Reshaping a nanobody against a MarR-type helix-turn-helix protein

The target, an HTH MarR-type domain-containing protein: MTTQDSTPPAVNENPRRTPPQDDPTPALERFLTYRLHVLNKITDRETNRAYLSDCGIPLGEARCLAAIGRYAPLSVNDLARAANLNKGQASRSAQALVDRGLVEKALSASDGRGVVLTPTQAGMAHYQRIIALIARRNEEIFGCLDAAEQTALGGMLDRLIEHLQDREDRAGDDDS

The starting binder, a 112-residue nanobody: EVQLVESGGGLVQAGGSLRLSCVASGIISSNSLLAWYRQPPGNERDWVATIQRSRTYYADSVKGRFTVSRDNAKNTLYLQMNSLEPEDTATYYCWDDNNVIWGQGTLVTVSS

Predicted structure:
Amino acid sequence: MTTQDSTPPAVNENPRRTPPQDDPTPALERFLTYRLHVLNKITDRETNRAYLSDCGIPLGEARCLAAIGRYAPLSVNDLARAANLNKGQASRSAQALVDRGLVEKALSASDGRGVVLTPTQAGMAHYQRIIALIARRNEEIFGCLDAAEQTALGGMLDRLIEHLQDREDRAGDDDS
Amino acid sequence: EVQLVESGGGLVQAGGSLRLSCVASGIISSNSLLAWYRQPPGNERDWVATIQRSRTYYADSVKGRFTVSRDNAKNTLYLQMNSLEPEDTATYYCWDDNNVIWGQGTLVTVSS
């Protein structure tokens, strides 16, 4: 009787090892929502510093000025939508820009009743600096991706944004 | 698809005048923000003037001397430059904000 222990050593074919290959890391960091939050925190901090040094205004106000410069004339409600802000945030940012002399309030030319926001001469000058800064920041943030990857990312972001905006019609805006 | 072509640059003496044109090869919305920029030799591109609808805007350095206008029938943006100074020497570019495109530039040289 040969009872040789000729069983090959457990040949680790380097197959799929044990099934839970990704369990060594906490699940929290694997969620895409967590990764988006981390990315946003890093990029907002650096971008706010650039806006302060190059444009002399905080990031939130710069984003509002960009919307006003591009789409003028627009209401505060239009500003809220364009800048992805609630009405109160948009109103405060618009007023801060008015106080800085970068934006003015005027009567709507189309109906004469509404108040609309337009850039002043100084506001247009700041808008143009903001556009140049945005272009540089996009290169700095996304330059590790090639053109095909940036296009794919843009498409995925657009689909996510559209999906979530469609669901917001059930939740209402800020009426509650 | 829109392309922008600037023209009208050249050599002019200080105190002189020059008119730049920017012709678009495609459809430009009448509401488009259109602008002139300039890049002095060895420097960054600086904003000069903007037209959006009926509103015009000017950098402080050119206000009162330059006039931006557009002819929608000709799909053309203009920059009338008067009282030119050597500091106005630059390559001038037009910009279409809605389509996010630049023209190729036209060189203006102002001699003293």

The site spans two helical stretches of the target, one carrying R70 and the other Q121, M124, A125, Y127, Q128 and I131. Beside them lie the loop residues A72 and P73 and the strand residues T118 and P119. The nanobody meets this surface with all three CDR loops and with its framework residues Y37 and W47. Numbering is sequential along each chain, with no antibody scheme applied.

Every structure here, and every gain, loss or tie in binding, is a computed estimate rather than a measurement. Each mutant is built on the running best and compared with it.

Problem: How would binding shift if the starting binder took on L33M, D97W and N98D?

Solution: It would probably strengthen, and this mutant becomes the running best. In CDR1, L33 rests only on the target's M124, while M33 also reaches R70 and Y127. In CDR3, W97 gives up the aspartate's salt bridge to target R70 and hydrogen bond to Y127, but keeps a backbone hydrogen bond to R70 and lies against R70, Y127 and I131. D98 takes over the salt bridge, although the binder's T50 loses its contacts with M124 and Q128. Covering more nonpolar surface while preserving the charge pair plausibly helps, but no one substitution can claim the gain.

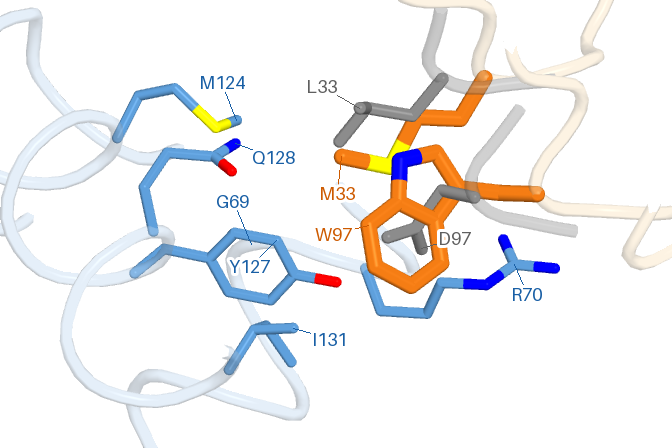
L33M and D97W beside the target's R70, M124, Y127 and I131, with old side chains in gray, new ones in orange and target residues in blue. Each close-up shows one of several predicted models, with close polar atoms joined by dashes; the description keeps to bonds found in a majority of the models.

Problem: Is the Y57I mutant a poorer binder than the running best?

Solution: Yes, it is predicted to be far poorer. Y57, in CDR2, hydrogen bonds to the backbone of the target's P119 and lies across P119, T120, Q121 and M124. With isoleucine there, no reliable binding arrangement emerges. A short, branched side chain probably cannot replace the broad ring and its polar tip.

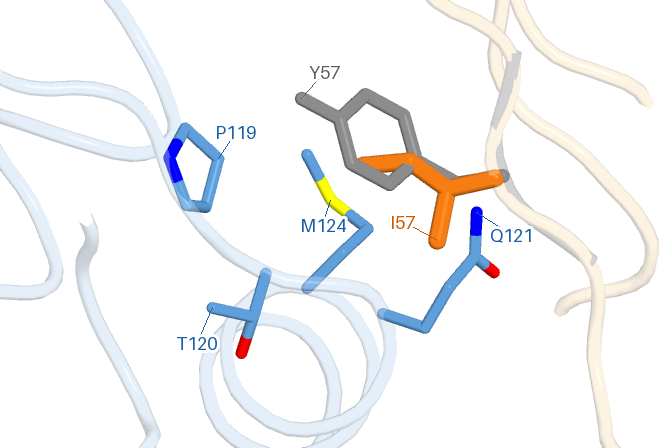
Y57I laid onto the earlier design's pose, with the target's P119, T120, Q121 and M124.

Problem: Judge the mutant with Q52K, Y57W and Y58F: does binding drop?

Solution: No, predicted binding climbs, and all three CDR2 substitutions carry forward. K52 keeps the glutamine's hydrogen bonds to the target backbone at R70 and A72, though it stops leaning on A72 and brings a positive charge near R70. W57, another aromatic hydrogen bond donor, still bonds to the backbone of target P119 and covers P119, Q121 and M124, but not T120. F58 retains a backbone hydrogen bond to Q121. Nearby, the binder's R55 trades contact with T118 for a hydrogen bond to the P119 backbone. These exchanges do not clearly explain the gain.

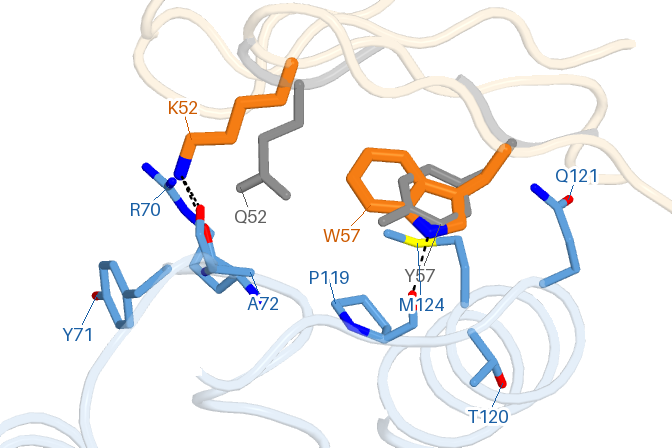
Y57W and Q52K with the target's R70, A72, P119, Q121 and M124.

Problem: What would T56I, F58L and D98E do to binding?

Solution: It would likely weaken sharply. Binder positions 56 and 58 both keep their backbone hydrogen bonds to the target's Q121. However, E98, one carbon longer than aspartate, loses the salt bridge and only grazes target R70, and the binder's K52 loses its bond to the R70 backbone. A looser hold on R70 may be the cause, though the CDR2 substitutions could contribute.

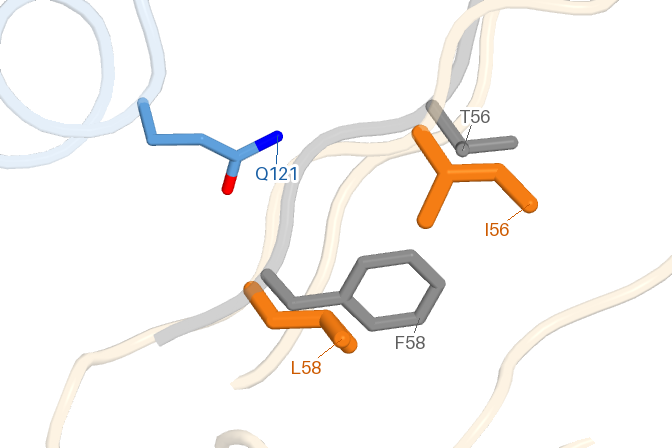
T56I and F58L beside the target's Q121.

Problem: Does R55P make a poorer binder than the running best?

Solution: No, the prediction is for a roughly equivalent one, and the running best stands. R55 forms a salt bridge with the target's E104 and a hydrogen bond to the P119 backbone, while proline makes no lasting contact. The binder's R53 also leaves target P73, and K52 no longer crowds the charge of R70. The arginine's polar contacts appear dispensable, perhaps because water competes well for them.

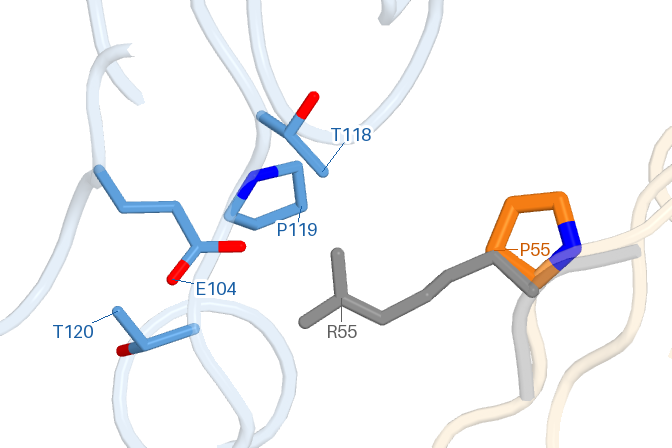
R55P with the target's E104, T118, P119 and T120.

Problem: Judge T50N, R55S and D98E together: does binding drop?

Solution: Yes, predicted binding drops steeply, with no dependable model of the complex. In CDR2, T50 only brushes the target's M124 and Q128, and the contacts of R55 have already looked expendable. D98E, which alters the salt bridge partner of target R70, is a suspect because it appears in both poor mutants that touch this position, but it is never tested alone.

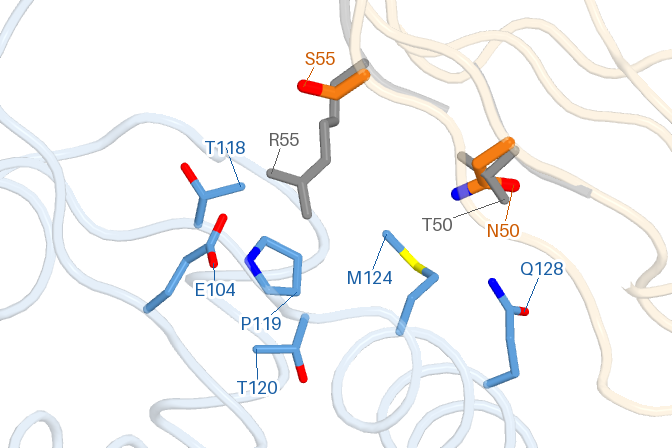
R55S and T50N with the target's E104, P119, M124 and Q128.

Problem: How would binding shift with R55S, W57Y and F58V?

Solution: It would probably weaken greatly, and the binder finds no convincing placement. The substitutions remove the arginine that pairs with the target's E104, shrink the ring over P119 and M124, and put a branched residue beside Q121. Tyrosine serves at binder position 57 in earlier designs, so serine, valine or the combination may be responsible.

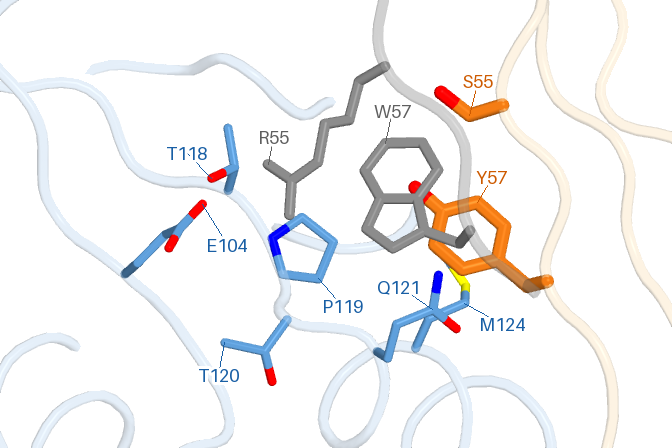
W57Y and R55S with the target's E104, P119, Q121 and M124.

Problem: Is the R53W mutant a poorer binder than the running best?

Solution: No, it is predicted to bind about equally, so R53 stays. This CDR2 arginine rests on the target's P73, which tryptophan hardly reaches. That contact seems to contribute little.

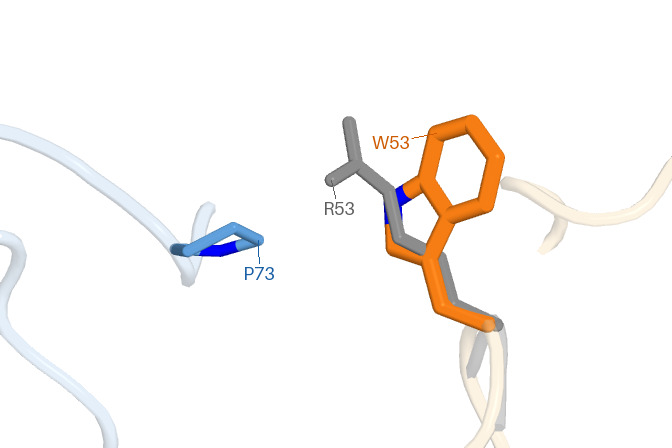
R53W beside the target's P73.

Problem: Judge the mutant with M33K, W57V and W97I: does binding drop?

Solution: Yes, the computed drop is large, and no trustworthy complex results. Lysine puts a charge where methionine lies against the target's R70, M124 and Y127. Valine and isoleucine replace the rings that cover P119 and I131, respectively. Any of these could undermine the nonpolar center of the interface.

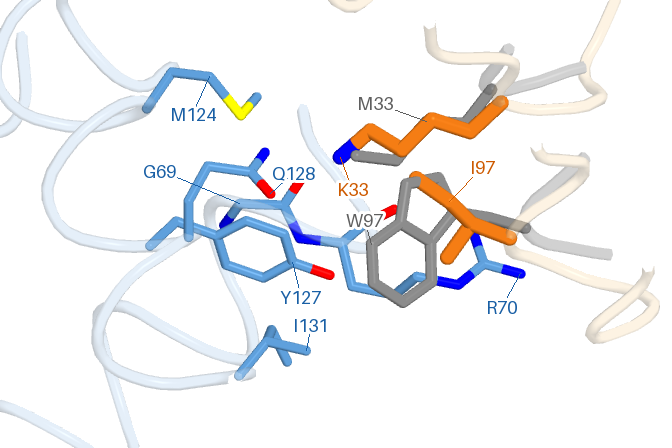
M33K and W97I laid onto the earlier design's pose, with the target's R70, M124, Y127 and I131.

Problem: How would binding respond to M33F, R55E and F58Y?

Solution: It would likely weaken a great deal, and the binder's position becomes uncertain. A rigid phenylalanine may fit poorly where flexible methionine meets the target's R70, M124 and Y127, and glutamate could repel the target's E104. Tyrosine at binder position 58 is a less likely cause, since the starting design has it.

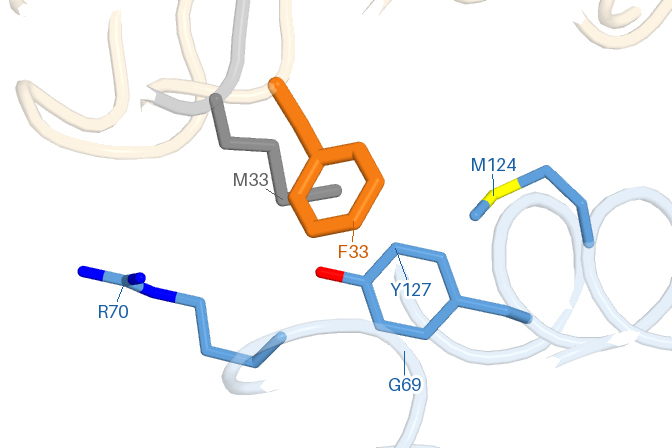
M33F with the target's G69, R70, M124 and Y127.

Problem: Does W97I alone give a poorer binder than the running best?

Solution: Yes, a much poorer one is predicted. Tryptophan spans the target's R70, Y127 and I131, while isoleucine reaches only R70. The binder's M33 also loses M124 and Y127. Being hydrophobic is apparently not enough here: the wide ring seems both to cover the helix and to support the neighboring contacts.

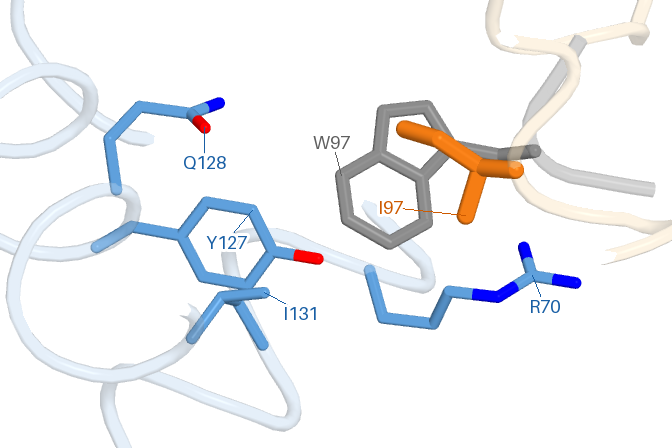
W97I with the target's R70, Y127, Q128 and I131.

Problem: Judge K52R: does binding drop?

Solution: Yes, predicted binding falls markedly. Arginine keeps the hydrogen bonds to the target backbone at R70 and A72, sits near the charge of R70 as lysine does, and even adds contact with Y71. The contacts do not explain the loss, a reminder that a conservative substitution can still be costly.

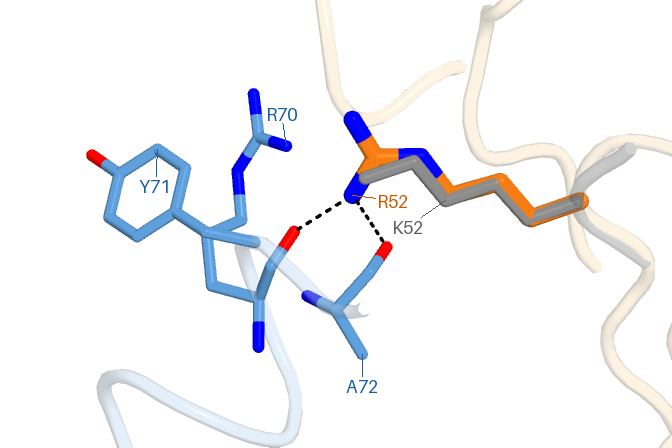
K52R with the target's R70, Y71 and A72.

Problem: How would binding shift if the binder took on M33F, T56I and F58D?

Solution: It would probably weaken severely, leaving no credible arrangement of the pair. Phenylalanine again replaces the methionine against the target's Y127. Binder positions 56 and 58 hold target Q121 through their backbone, so their side chains may matter by shaping CDR2. Both M33F and T56I recur from poor mutants, but neither is isolated.

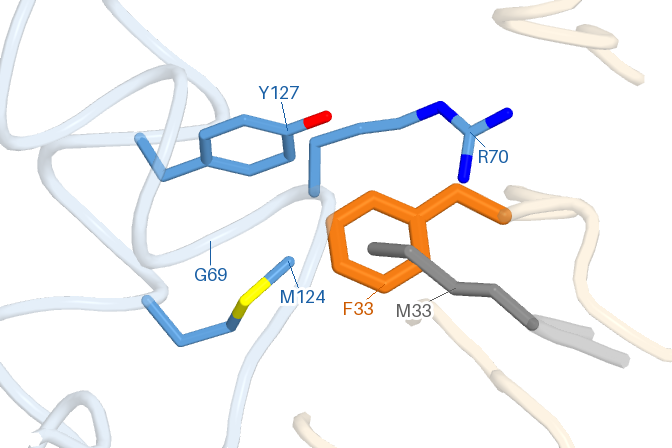
M33F beside the target's R70, M124 and Y127.

Problem: Is the mutant with M33W, K52L and R53W a poorer binder than the running best?

Solution: Yes, it is expected to be far poorer, and its placement cannot be pinned down. R53W is roughly neutral alone, which points toward the other two. Tryptophan may crowd the space by the target's R70 and M124, and a leucine side chain cannot donate hydrogen bonds to the backbone at R70 and A72.

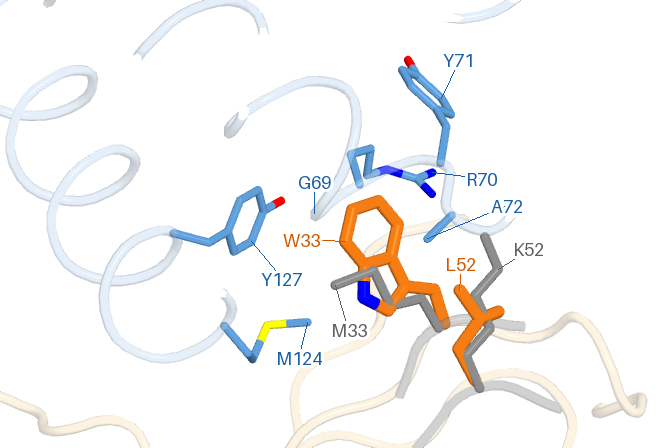
M33W and K52L laid onto the earlier design's pose, with the target's R70, A72, M124 and Y127.

Problem: Judge R55Y: does binding drop?

Solution: No, predicted binding climbs, and this mutant becomes the running best. Tyrosine gives up the salt bridge to the target's E104 and the hydrogen bond to P119, and settles against P73 and T118. The binder's M33 loses touch with M124. Aromatic rings often sit well on proline, and since R55P is neutral, the gain probably comes from this new contact more than from removing arginine.

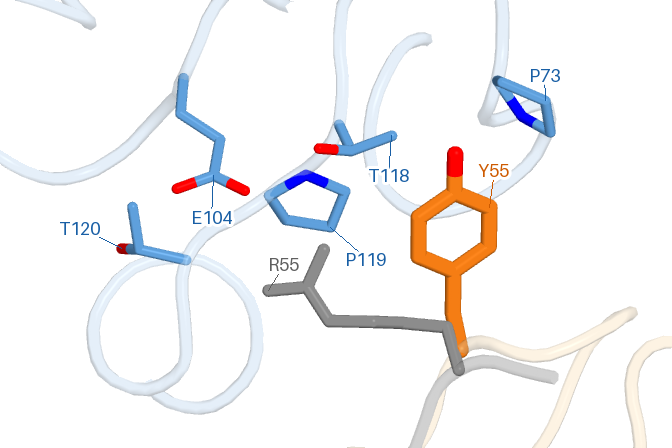
R55Y with the target's P73, E104, T118 and P119.

Problem: What would M33I, K52G and Y55W do to binding?

Solution: It would likely weaken substantially, with no reliable bound structure. Isoleucine shortens the reach toward the target's R70 and Y127, glycine removes the side chain that bonds to the R70 and A72 backbone, and tryptophan enlarges the ring on P73 and T118. Their effects cannot be separated.

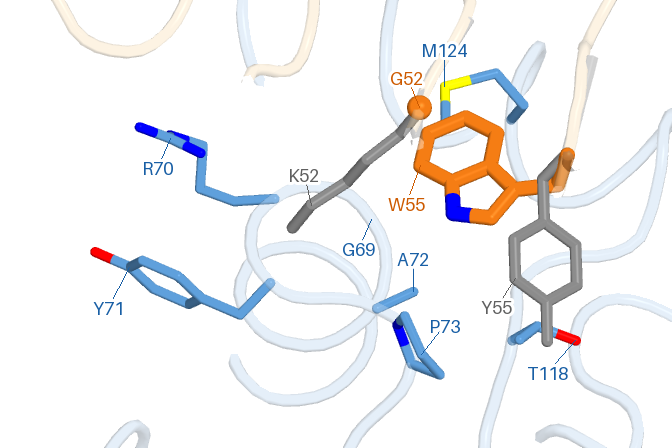
Y55W and K52G laid onto the earlier design's pose, with the target's R70, A72, P73 and T118.

The best design overall carries L33M, Q52K, R55Y, Y57W, Y58F, D97W and N98D. It is predicted to bind far better than the start, with a confidently modelled interface.

Its sequence: EVQLVESGGGLVQAGGSLRLSCVASGIISSNSMLAWYRQPPGNERDWVATIKRSYTWFADSVKGRFTVSRDNAKNTLYLQMNSLEPEDTATYYCWDWDNVIWGQGTLVTVSS

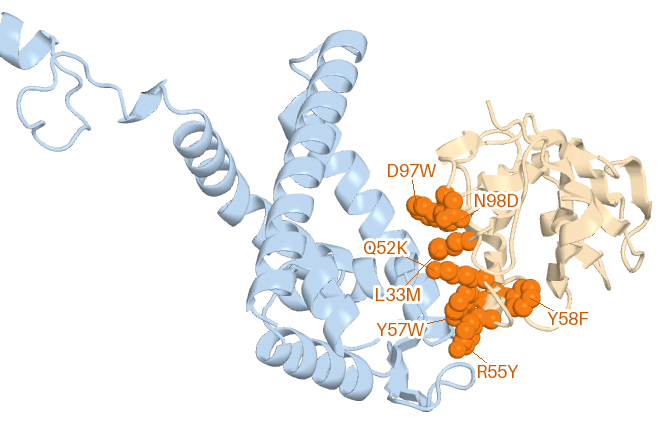
The whole final complex, with the target in pale blue, the binder in pale orange and side chains that differ from the start as orange spheres.

For this target, the predictions favor aromatic side chains at three binder positions: tryptophan at 97 over the target's R70, Y127 and I131, tryptophan or tyrosine at 57 to cover P119 and M124 and bond to the P119 backbone, and tyrosine at 55 on P73 and T118. Around target R70, they favor flexible methionine at 33, lysine at 52 donating to the backbone, and aspartate at 98 for the salt bridge, although these three are adopted only in combinations. The binder's framework residues Y37 and W47 hold the target's Q128 and its neighbors and are never varied, while the backbone at binder positions 56 and 58 holds Q121. Position 53 tolerates tryptophan, and the salt bridge to target E104 appears unnecessary.

The clearest things to avoid, according to the predictions, are isoleucine in place of the rings at binder positions 57 or 97, and arginine at 52. Bulky or charged residues at 33, glutamate at 98, isoleucine at 56 and nonaromatic residues at 58 also call for caution, though each appears only alongside other substitutions.